The binder, an antibody Fv, covered a patch of helices and neighbouring loops on a UPF0033 domain-containing protein from Streptomycetaceae. This surface was largely nonpolar, with acidic side chains set among the hydrophobic ones. No binding measurements were used here; all structures and effects were predicted.

Target sequence: MTAAGEADITVDGTGLLCVTLLLGLRAAIEDAAPGTHVHVMATDPAAPLDLPAWCHMTGHHYLGPVPNTAEPPVYALRLTTDARPTHPDAPWHTTEPSAGRREFT

Starting design: VH: EVQLVQSGAEVKKPGSSVKVSCKASGGSFIIFFFSWVRQAPGQGLEWMGAISPIVGKANYAQKFQGRVTITADESTSTAYMELSSLRSEDTAVYYCARAIFFRSALDYWGQGTLVTVSS VL: NFMLTQPHSVSESPGKTVTISCTRSSGSIAKYYAQWYQQRPGSAPTTVIYENSKRPSGVPDRFSGSIDSSSNSASLTISGLKTEDEADYYCQSVDTSRLARVFGGGTKLTVL

The predicted pose of the binder on its target:
């Protein structure tokens, strides 16, 4: 199944900077099961840089841009079994100890 | 403990190239942006560009477009900056620094590498 | 393209308060994070303020950051000045359209 298929959850990050968008994403997936497909609508030019980094940090699978989406661009990811939770007000910080992480990043 | 350790000082002739390395340890490598920032003697900080190893893409400041190449080697956790067509005004300390996201602060900096361009 | 303008130098006595400004020439500074870095002679910069007003672990609470939308500026305030605060201070913001970082020109703080 391609990333252009169906999403189980859609997060509307239109007009948001990635920091704020990640707050909404983290909240939307808080109780979602592993294997859930998520589409993130994002207009921030940094989204294709920050979303892969966040997925790698948390352990979710970044699937990339959804084809034929441009207004707004849509990016897909898939939730994983081993993903680390993040703080509700700081989605760039995990709630579990991680190697090499300072209090901010 | 996160550390960014840079290669040693270099003396270069005008028209040549220099390649500075930045080895990251004590943390994950591929999720961070690695920026290169230079500082000419007595001058301020100047951002040159950055790379995202996980995306495999570099962005450059317009001033350096065409002269700078920033790369990353995941297998050695090392970022590189190569500056070509060196001139005397390229004499500076070159720093590497990392950030988790595009708008995040540069949280760790390397010790700096002095590059002296003289005839 | 925008510039971040800082005063070239500031000075103040130990125990007093200093404020260093950073004015963005175009685009709203409030829409993007401002970061502040401290650089002592011969050393690499270190972060003293991130995300406009937050302090990294180990940075004293006498360092504070703020945003003023009306003047389109960020400010670093250092209260209870100590001689060890003598350093160069740089603000930094981002150019989203170019995916680039922009530093201010730097401010030399002298503690008399």
């Amino acid at each position: 199944m391609t990333a252009a298929g169906e999403a189980d959850i859609t997060v509307d990050g239109t007009g948001l900077l990635c920091v704020t968008l990640l707050l909404g994403l983290r909240a939307a997936i808080e109780d979602a099961a592993p294997g859930t497909h998520v589409h993130v609508m994002a207009t921030d030019p940094a989204a294709p840089l920050d979303l892969p980094a966040w997925c790698h940090m948390t352990g979710h699978h970044y699937l990339g841009p959804v084809p034929n989406t441009a207004e707004p661009p849509v990016y897909a990811l898939r939730l994983t079994t081993d993903a680390r939770p993040t703080h509700p007000d700081a989605p760039w910080h995990t709630t579990e100890p991680s190697a090499g992480r300072r209090e901010f990043t | 403990e996160v550390q960014l350790v840079q290669s040693g000082a270099e003396v270069k002739k005008p028209g040549s190239s220099v390649k500075v390395s930045c080895k990251a340890s004590g943390g994950s490598f591929i999720i961070f942006f690695f920026s290169w920032v230079r500082q000419a003697p007595g001058q301020g900080l100047e951002w040159m560009g950055a790379i995202s190893p996980i995306v495999g893409k570099a962005n450059y400041a317009q001033k350096f477009q065409g002269r700078v190449t920033i790369t990353a080697d995941e297998s050695t956790s090392t970022a590189y900056m190569e500056l070509s067509s060196l001139r005397s005004e390229d004499t500076a300390v070159y720093y590497c620094a990392r950030a988790i996201f595009f708008r995040s602060a540069l949280d760790y900096w390397g010790q700096g590498t002095l590059v002296t361009v003289s005839s | 393209n925008f510039m971040l303008t800082q005063p070239h130098s500031v000075s103040e006595s130990p125990g007093k308060t200093v404020t260093i400004s950073c004015t963005r020439s175009s685009g709203s500074i409030a829409k993007y994070y401002a970061q502040w870095y401290q650089q002592r002679p011969g050393s690499a910069p270190t972060t003293v303020i991130y995300e406009n007003s937050k302090r990294p672990s180990g940075v004293p609470d006498r360092f504070s950051g703020s945003i003023d939308s009306s003047s389109n500026s960020a400010s670093l305030t250092i209260s209870g000045l100590k001689t060890e605060d003598e350093a160069d201070y740089y603000c930094q913001s981002v150019d989203t359209s170019r995916l680039a970082r922009v530093f201010g020109g730097g401010t030399k703080l002298t503690v008399l």

Residues were numbered sequentially along each chain, not by an antibody convention. At the start, CDR-H1 and CDR-H2 lay along the target helix bearing L49 and H56, CDR-H3 reached target D44, D50 and W92, and the light chain covered target V19 and P45. Each round altered the current lead, initially the starting design, and was judged against it.

In round 1, heavy-chain F101->G gave a far better predicted binder. The CDR-H3 phenylalanine had rested against target L22, D50, W54 and W92, whereas glycine only grazed D50 and W92. The ring may have crowded the site, or glycine may have let the loop settle more comfortably. The variant became the current lead.

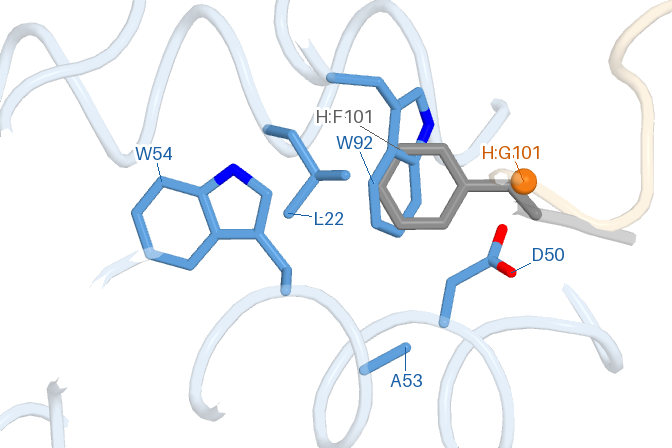
Heavy-chain F101->G, with the old side chain in gray, the new residue in orange and target L22, D50, A53, W54 and W92 in blue. In every panel, a dashed line is a polar contact in that particular model; some don't hold up in repeat predictions, and the text doesn't count them.

In round 2, heavy-chain I100->L / light-chain Y33->F was predicted to strengthen binding. The CDR-H3 leucine still met target W92, and the CDR-L1 ring, now lacking its hydroxyl, still met target V19, although light-chain T96 left target P45. A better nonpolar fit was plausible, but neither substitution could be credited alone. Both were carried forward.

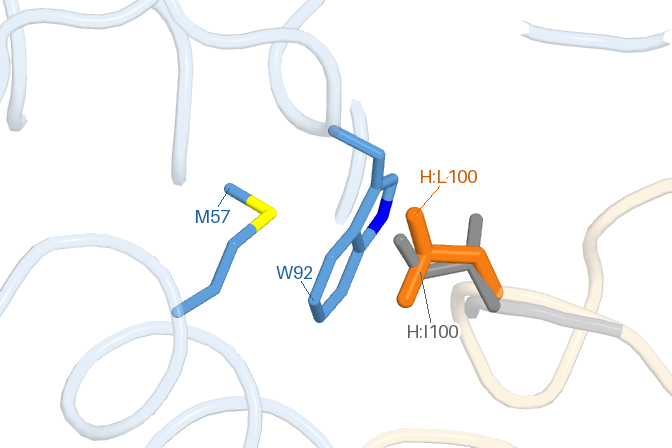
Heavy-chain I100->L beside target M57 and W92.

Checked in silico in round 3, heavy-chain G26->E / light-chain P56->A looked neutral. The CDR-H1 glycine had only brushed target G100, the CDR-L2 proline had lain against target F104, and neither replacement held a contact. Other contacts with target F104 also vanished, suggesting that this terminal segment contributed little. The current lead was retained.

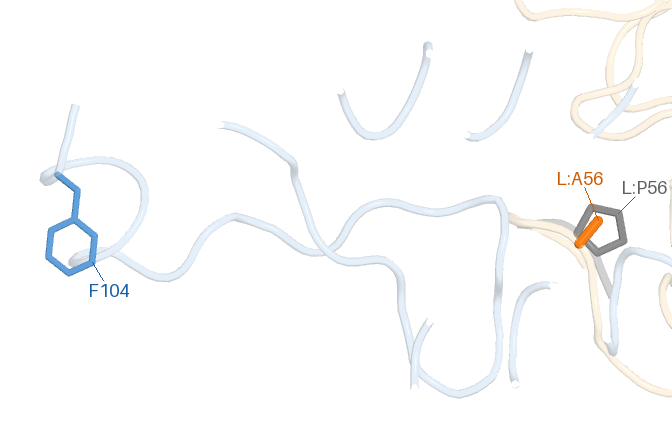
Light-chain P56->A with target F104.

The effect of heavy-chain I31->Y / heavy-chain S104->M in round 4 was to keep modelled affinity about the same. The CDR-H1 tyrosine added target A53 to the existing H56 and M57 contacts, and the CDR-H3 methionine leaned on target W92, which serine had scarcely reached. The extra packing brought no evident benefit, and neither substitution was kept.

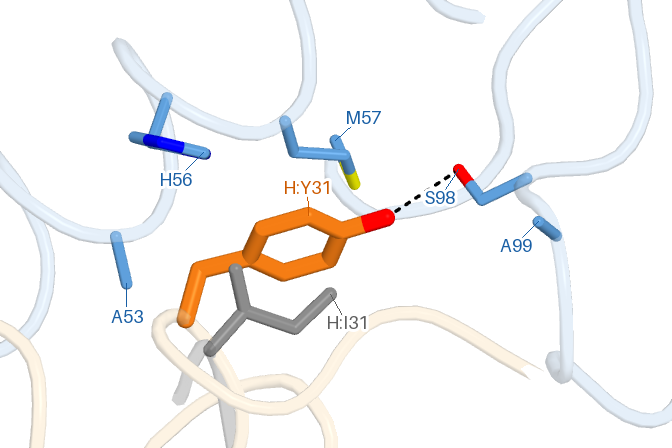
Heavy-chain I31->Y near target A53, H56 and M57.

In round 5, heavy-chain G101->H gave a far worse predicted binder. Histidine pressed on target W92, which glycine had only grazed, while heavy-chain I31 lost target M57 and heavy-chain F102 lost target L49. As with phenylalanine, a ring here seemed to hinder the seating of the loop. Glycine stayed.

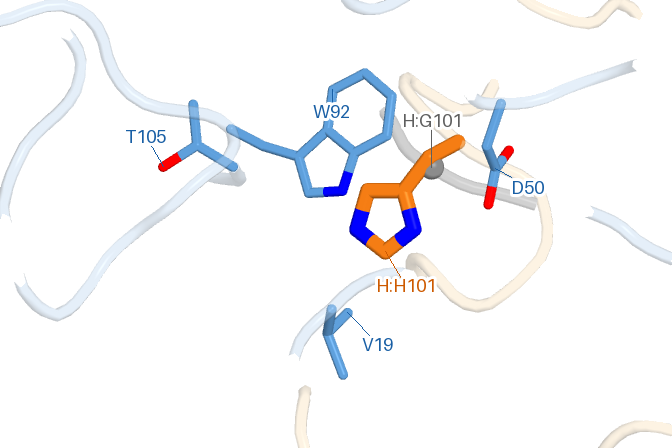
Heavy-chain G101->H among target V19, D50 and W92.

In round 6, heavy-chain R103->N / light-chain Y50->L was predicted to weaken binding greatly. The CDR-H3 arginine had formed a salt bridge with target D44; the shorter, neutral asparagine merely brushed target V19. The light-chain framework position exchanged packing against target F104 for a faint touch on H93. Loss of the charge pair was a likely cause, though not isolated, and the variant was dropped.

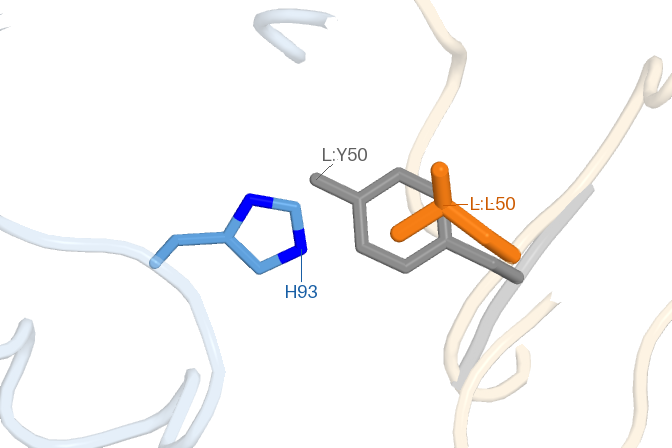
Light-chain Y50->L near target H93, with the old binder superposed on the new pose.

Examined in silico in round 7, light-chain Y32->M / light-chain K54->Y looked like an improvement. In CDR-L1, methionine lay against target L17 as tyrosine had, while the CDR-L2 position gave up a marginal contact with target D89. The pose shifted, bringing heavy-chain R103 onto target L17 and light-chain T96 back to target P45. Flexible methionine may have suited the target leucine, but the contacts did not clearly explain the gain. This variant became the current lead.

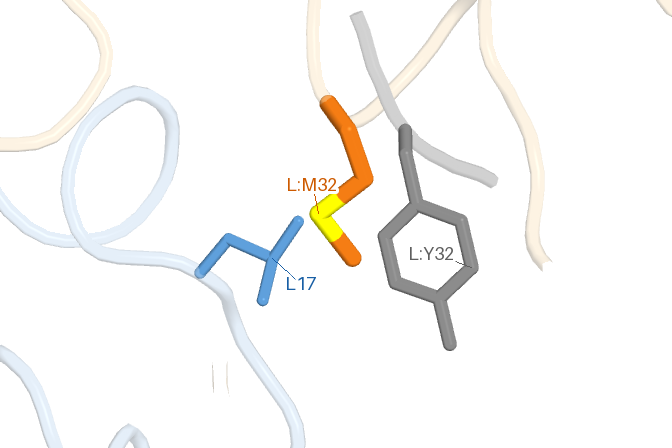
Light-chain Y32->M beside target L17.

The effect of light-chain T96->F in round 8 was to leave computed affinity essentially unchanged. The CDR-L3 threonine had touched target P45, whereas phenylalanine spread over target G15, L16, L17, T43 and D44. These loops apparently had room for a ring without rewarding it, and threonine was retained.

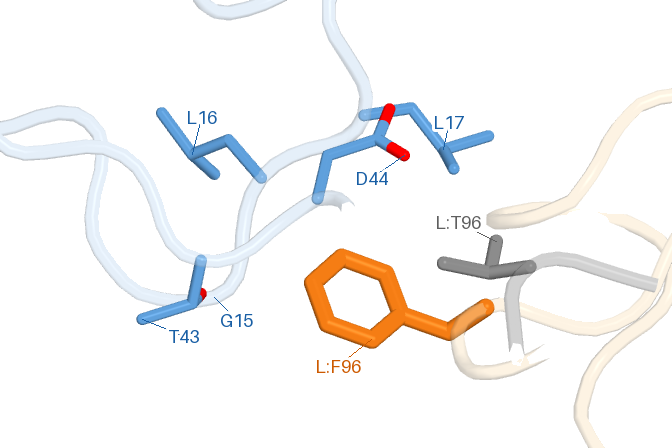
Light-chain T96->F with target G15, L16, L17, T43 and D44, the old binder overlaid on the new pose.

In round 9, heavy-chain I30->K / heavy-chain R103->Y gave a much poorer predicted binder. Lysine lost the CDR-H1 isoleucine's contact with target H56. In a shifted pose, tyrosine met target C18 and V19 and hydrogen-bonded to D44, but could not reproduce the salt bridge. Either loss could have contributed, and neither substitution was kept.

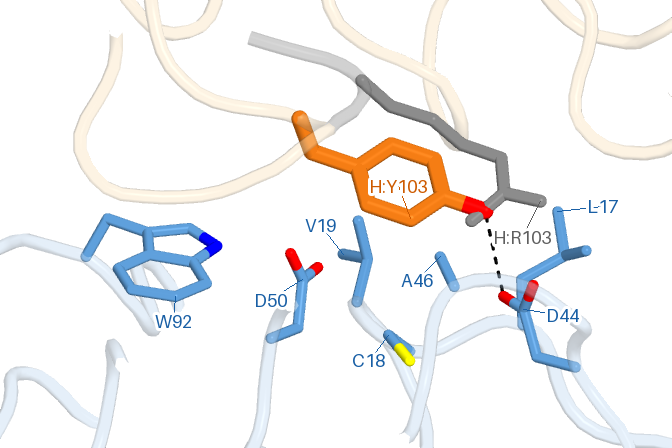
Heavy-chain R103->Y among target L17, C18, V19 and D44.

In round 10, heavy-chain I54->V was predicted to leave binding about the same. The smaller CDR-H2 side chain preserved contacts with target P52 and H56 and added A53, so isoleucine's extra carbon appeared dispensable. The current lead stood.

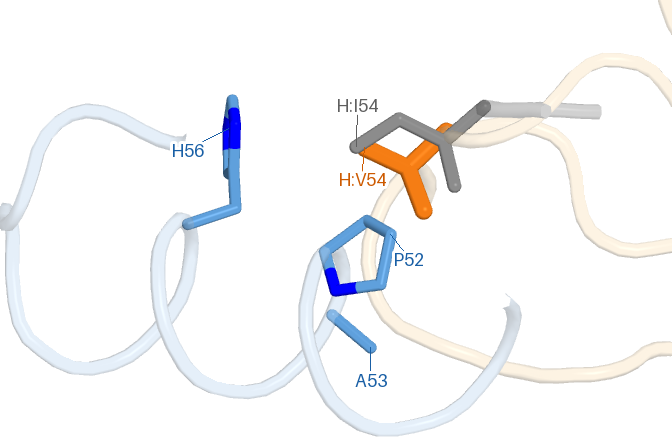
Heavy-chain I54->V against target P52, A53 and H56.

Modelled in round 11, heavy-chain F33->N / heavy-chain L100->F looked like a step down. Asparagine lost the contact that the CDR-H1 ring had made with target L49, while the new CDR-H3 phenylalanine reached target M57 as well as W92, and the pose moved. Uncovering the target leucine, crowding the loop, or both may have been responsible. The pair was discarded.

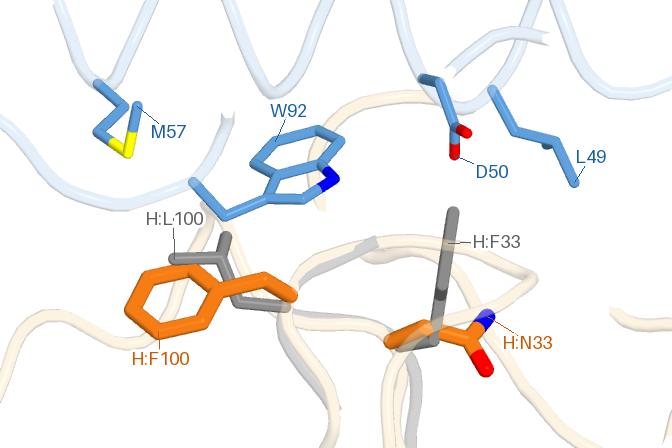
Heavy-chain F33->N / heavy-chain L100->F with target L49, D50, M57 and W92.

The effect of heavy-chain I54->L in round 12 was to hold predicted affinity level. Leucine kept target P52 and traded H56 for A53. Together with the valine result, this suggested a site tolerant of different aliphatic shapes. Isoleucine remained.

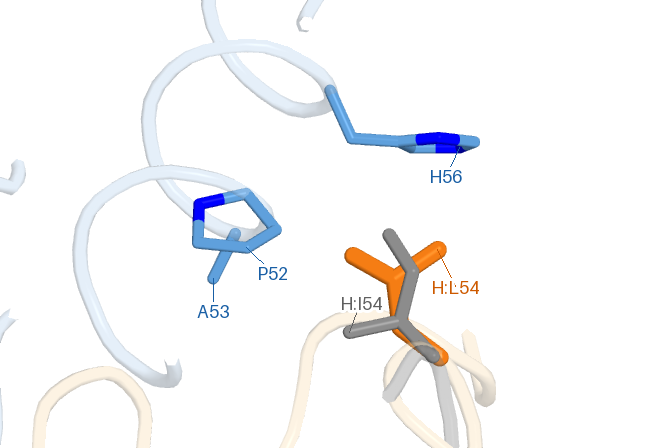
Heavy-chain I54->L near target P52, A53 and H56.

In round 13, heavy-chain G101->F gave a worse predicted binder. The restored ring lay against target D50, A53, W54, M57 and W92, where glycine had made only glancing contacts. However, the pose shifted, with heavy-chain I30 and I54 leaving target H56 and heavy-chain I31 leaving target M57. Local packing seemed to come at the expense of the neighbouring loops, and glycine was kept.

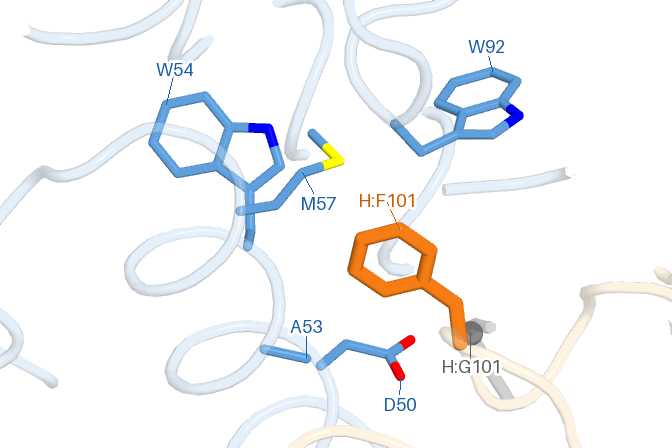
Heavy-chain G101->F among target D50, A53, W54, M57 and W92.

In round 14, heavy-chain I31->L / heavy-chain R103->G was predicted to weaken binding sharply. Leucine held target H56 but not M57, and glycine gave up both the packing against target L17 and the salt bridge to D44 as the pose moved. The result again pointed to the arginine, although the CDR-H1 change may have shared the cost. The current lead was unchanged.

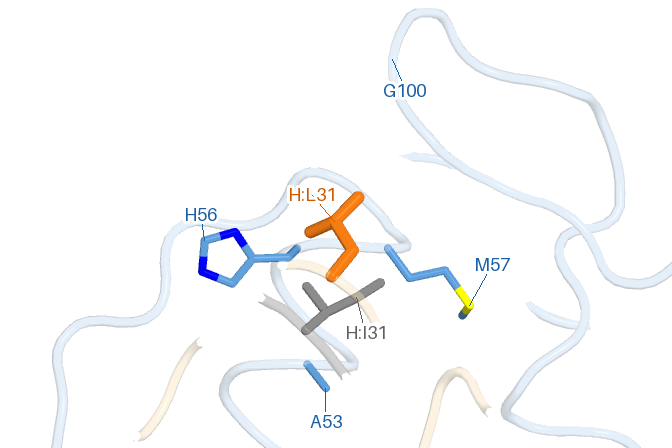
Heavy-chain I31->L beside target A53, H56 and M57.

Checked in silico in round 15, heavy-chain R103->Y / light-chain M32->V looked like a downgrade. Tyrosine contacted target L17, C18, V19 and A46 and hydrogen-bonded to D44 in an altered pose, while the shorter valine nearly lost methionine's contact with target L17. The broader packing apparently did not offset the missing charge and reduced CDR-L1 reach. Neither substitution was adopted.

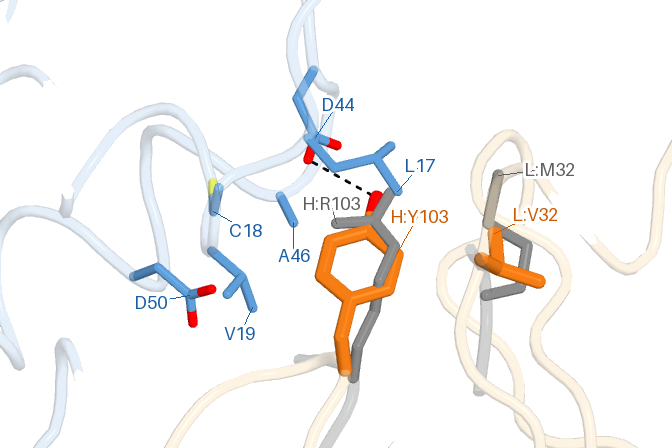
Heavy-chain R103->Y / light-chain M32->V with target L17, C18, V19, D44 and A46.

The effect of heavy-chain L100->F / light-chain F33->Y in round 16 was to lower computed affinity greatly. Phenylalanine added target M57 to its W92 contact, and tyrosine kept target V19 while gaining L17 and a hydrogen bond to T20. These gains did not explain the decline, although both variants with phenylalanine at heavy-chain position 100 fared poorly. The pair was set aside.

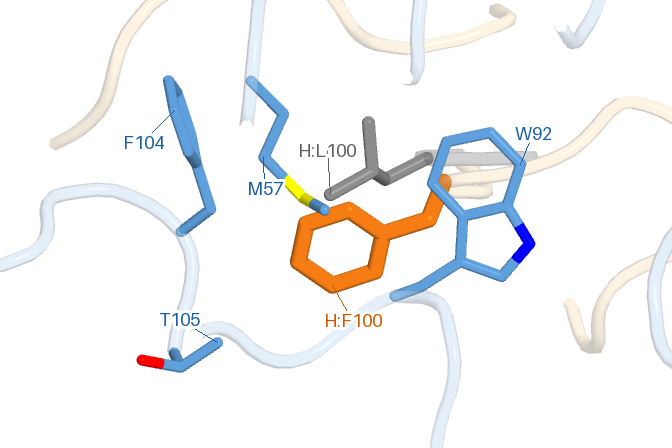
Heavy-chain L100->F near target M57, W92, F104 and T105.

In round 17, heavy-chain F102->Q / light-chain F33->L gave a poorer predicted binder. The CDR-H3 glutamine kept target A46 and the backbone hydrogen bond to D50, adding packing against L49 and D50, while leucine still met target V19. The pose shifted and light-chain T96 left target P45. One or both rings may have helped to seat the binder, and both were retained.

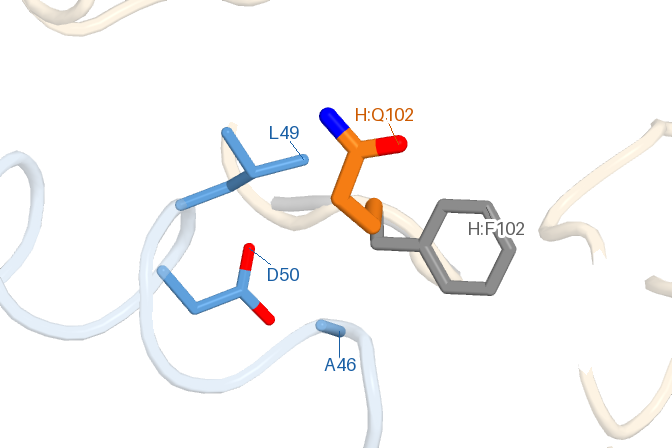
Heavy-chain F102->Q with target A46, L49 and D50.

The best design overall came from round 7 and carried heavy-chain I100->L / heavy-chain F101->G / light-chain Y32->M / light-chain Y33->F / light-chain K54->Y. It was predicted to bind far better than the start, with a confidently modelled interface.

Final design: VH: EVQLVQSGAEVKKPGSSVKVSCKASGGSFIIFFFSWVRQAPGQGLEWMGAISPIVGKANYAQKFQGRVTITADESTSTAYMELSSLRSEDTAVYYCARALGFRSALDYWGQGTLVTVSS VL: NFMLTQPHSVSESPGKTVTISCTRSSGSIAKMFAQWYQQRPGSAPTTVIYENSYRPSGVPDRFSGSIDSSSNSASLTISGLKTEDEADYYCQSVDTSRLARVFGGGTKLTVL

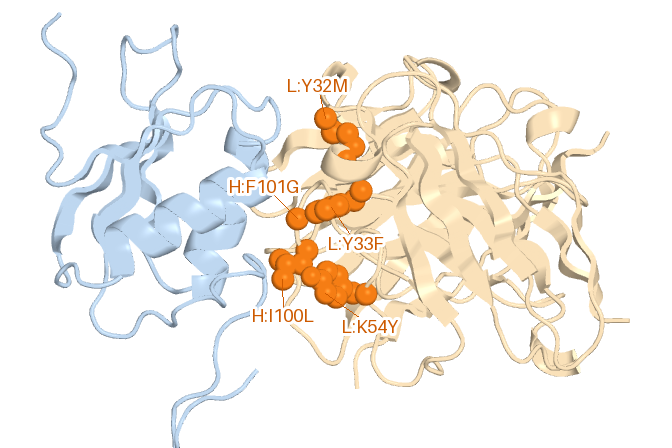
The whole final complex, with the target in pale blue, the binder in pale orange and side chains differing from the start as orange spheres.

Against this target, the predictions favored a CDR-H3 with glycine at heavy-chain position 101, the only gain traced to a single substitution, and arginine at heavy-chain position 103, paired with target D44. Every variant lacking that arginine fared worse, though each carried a second change. Alongside them, heavy-chain L100 met target W92, and heavy-chain F102 covered target A46 with a backbone hydrogen bond to D50.

Around this loop, the favored design was nonpolar. Heavy-chain I30, I31, F33, I54 and V55 lined the target helix from L49 to M57, light-chain M32 and F33 covered target L17 and V19, and light-chain L99 lay over target P45, A46 and L49. Heavy-chain position 54 accepted each aliphatic residue tried, and light-chain position 96 accepted threonine or phenylalanine. The predictions argued against rings at heavy-chain position 101 and, less directly, against losing the salt bridge, placing phenylalanine at heavy-chain position 100, or putting polar residues at heavy-chain positions 30 and 33. Added contacts alone were a poor guide to predicted binding.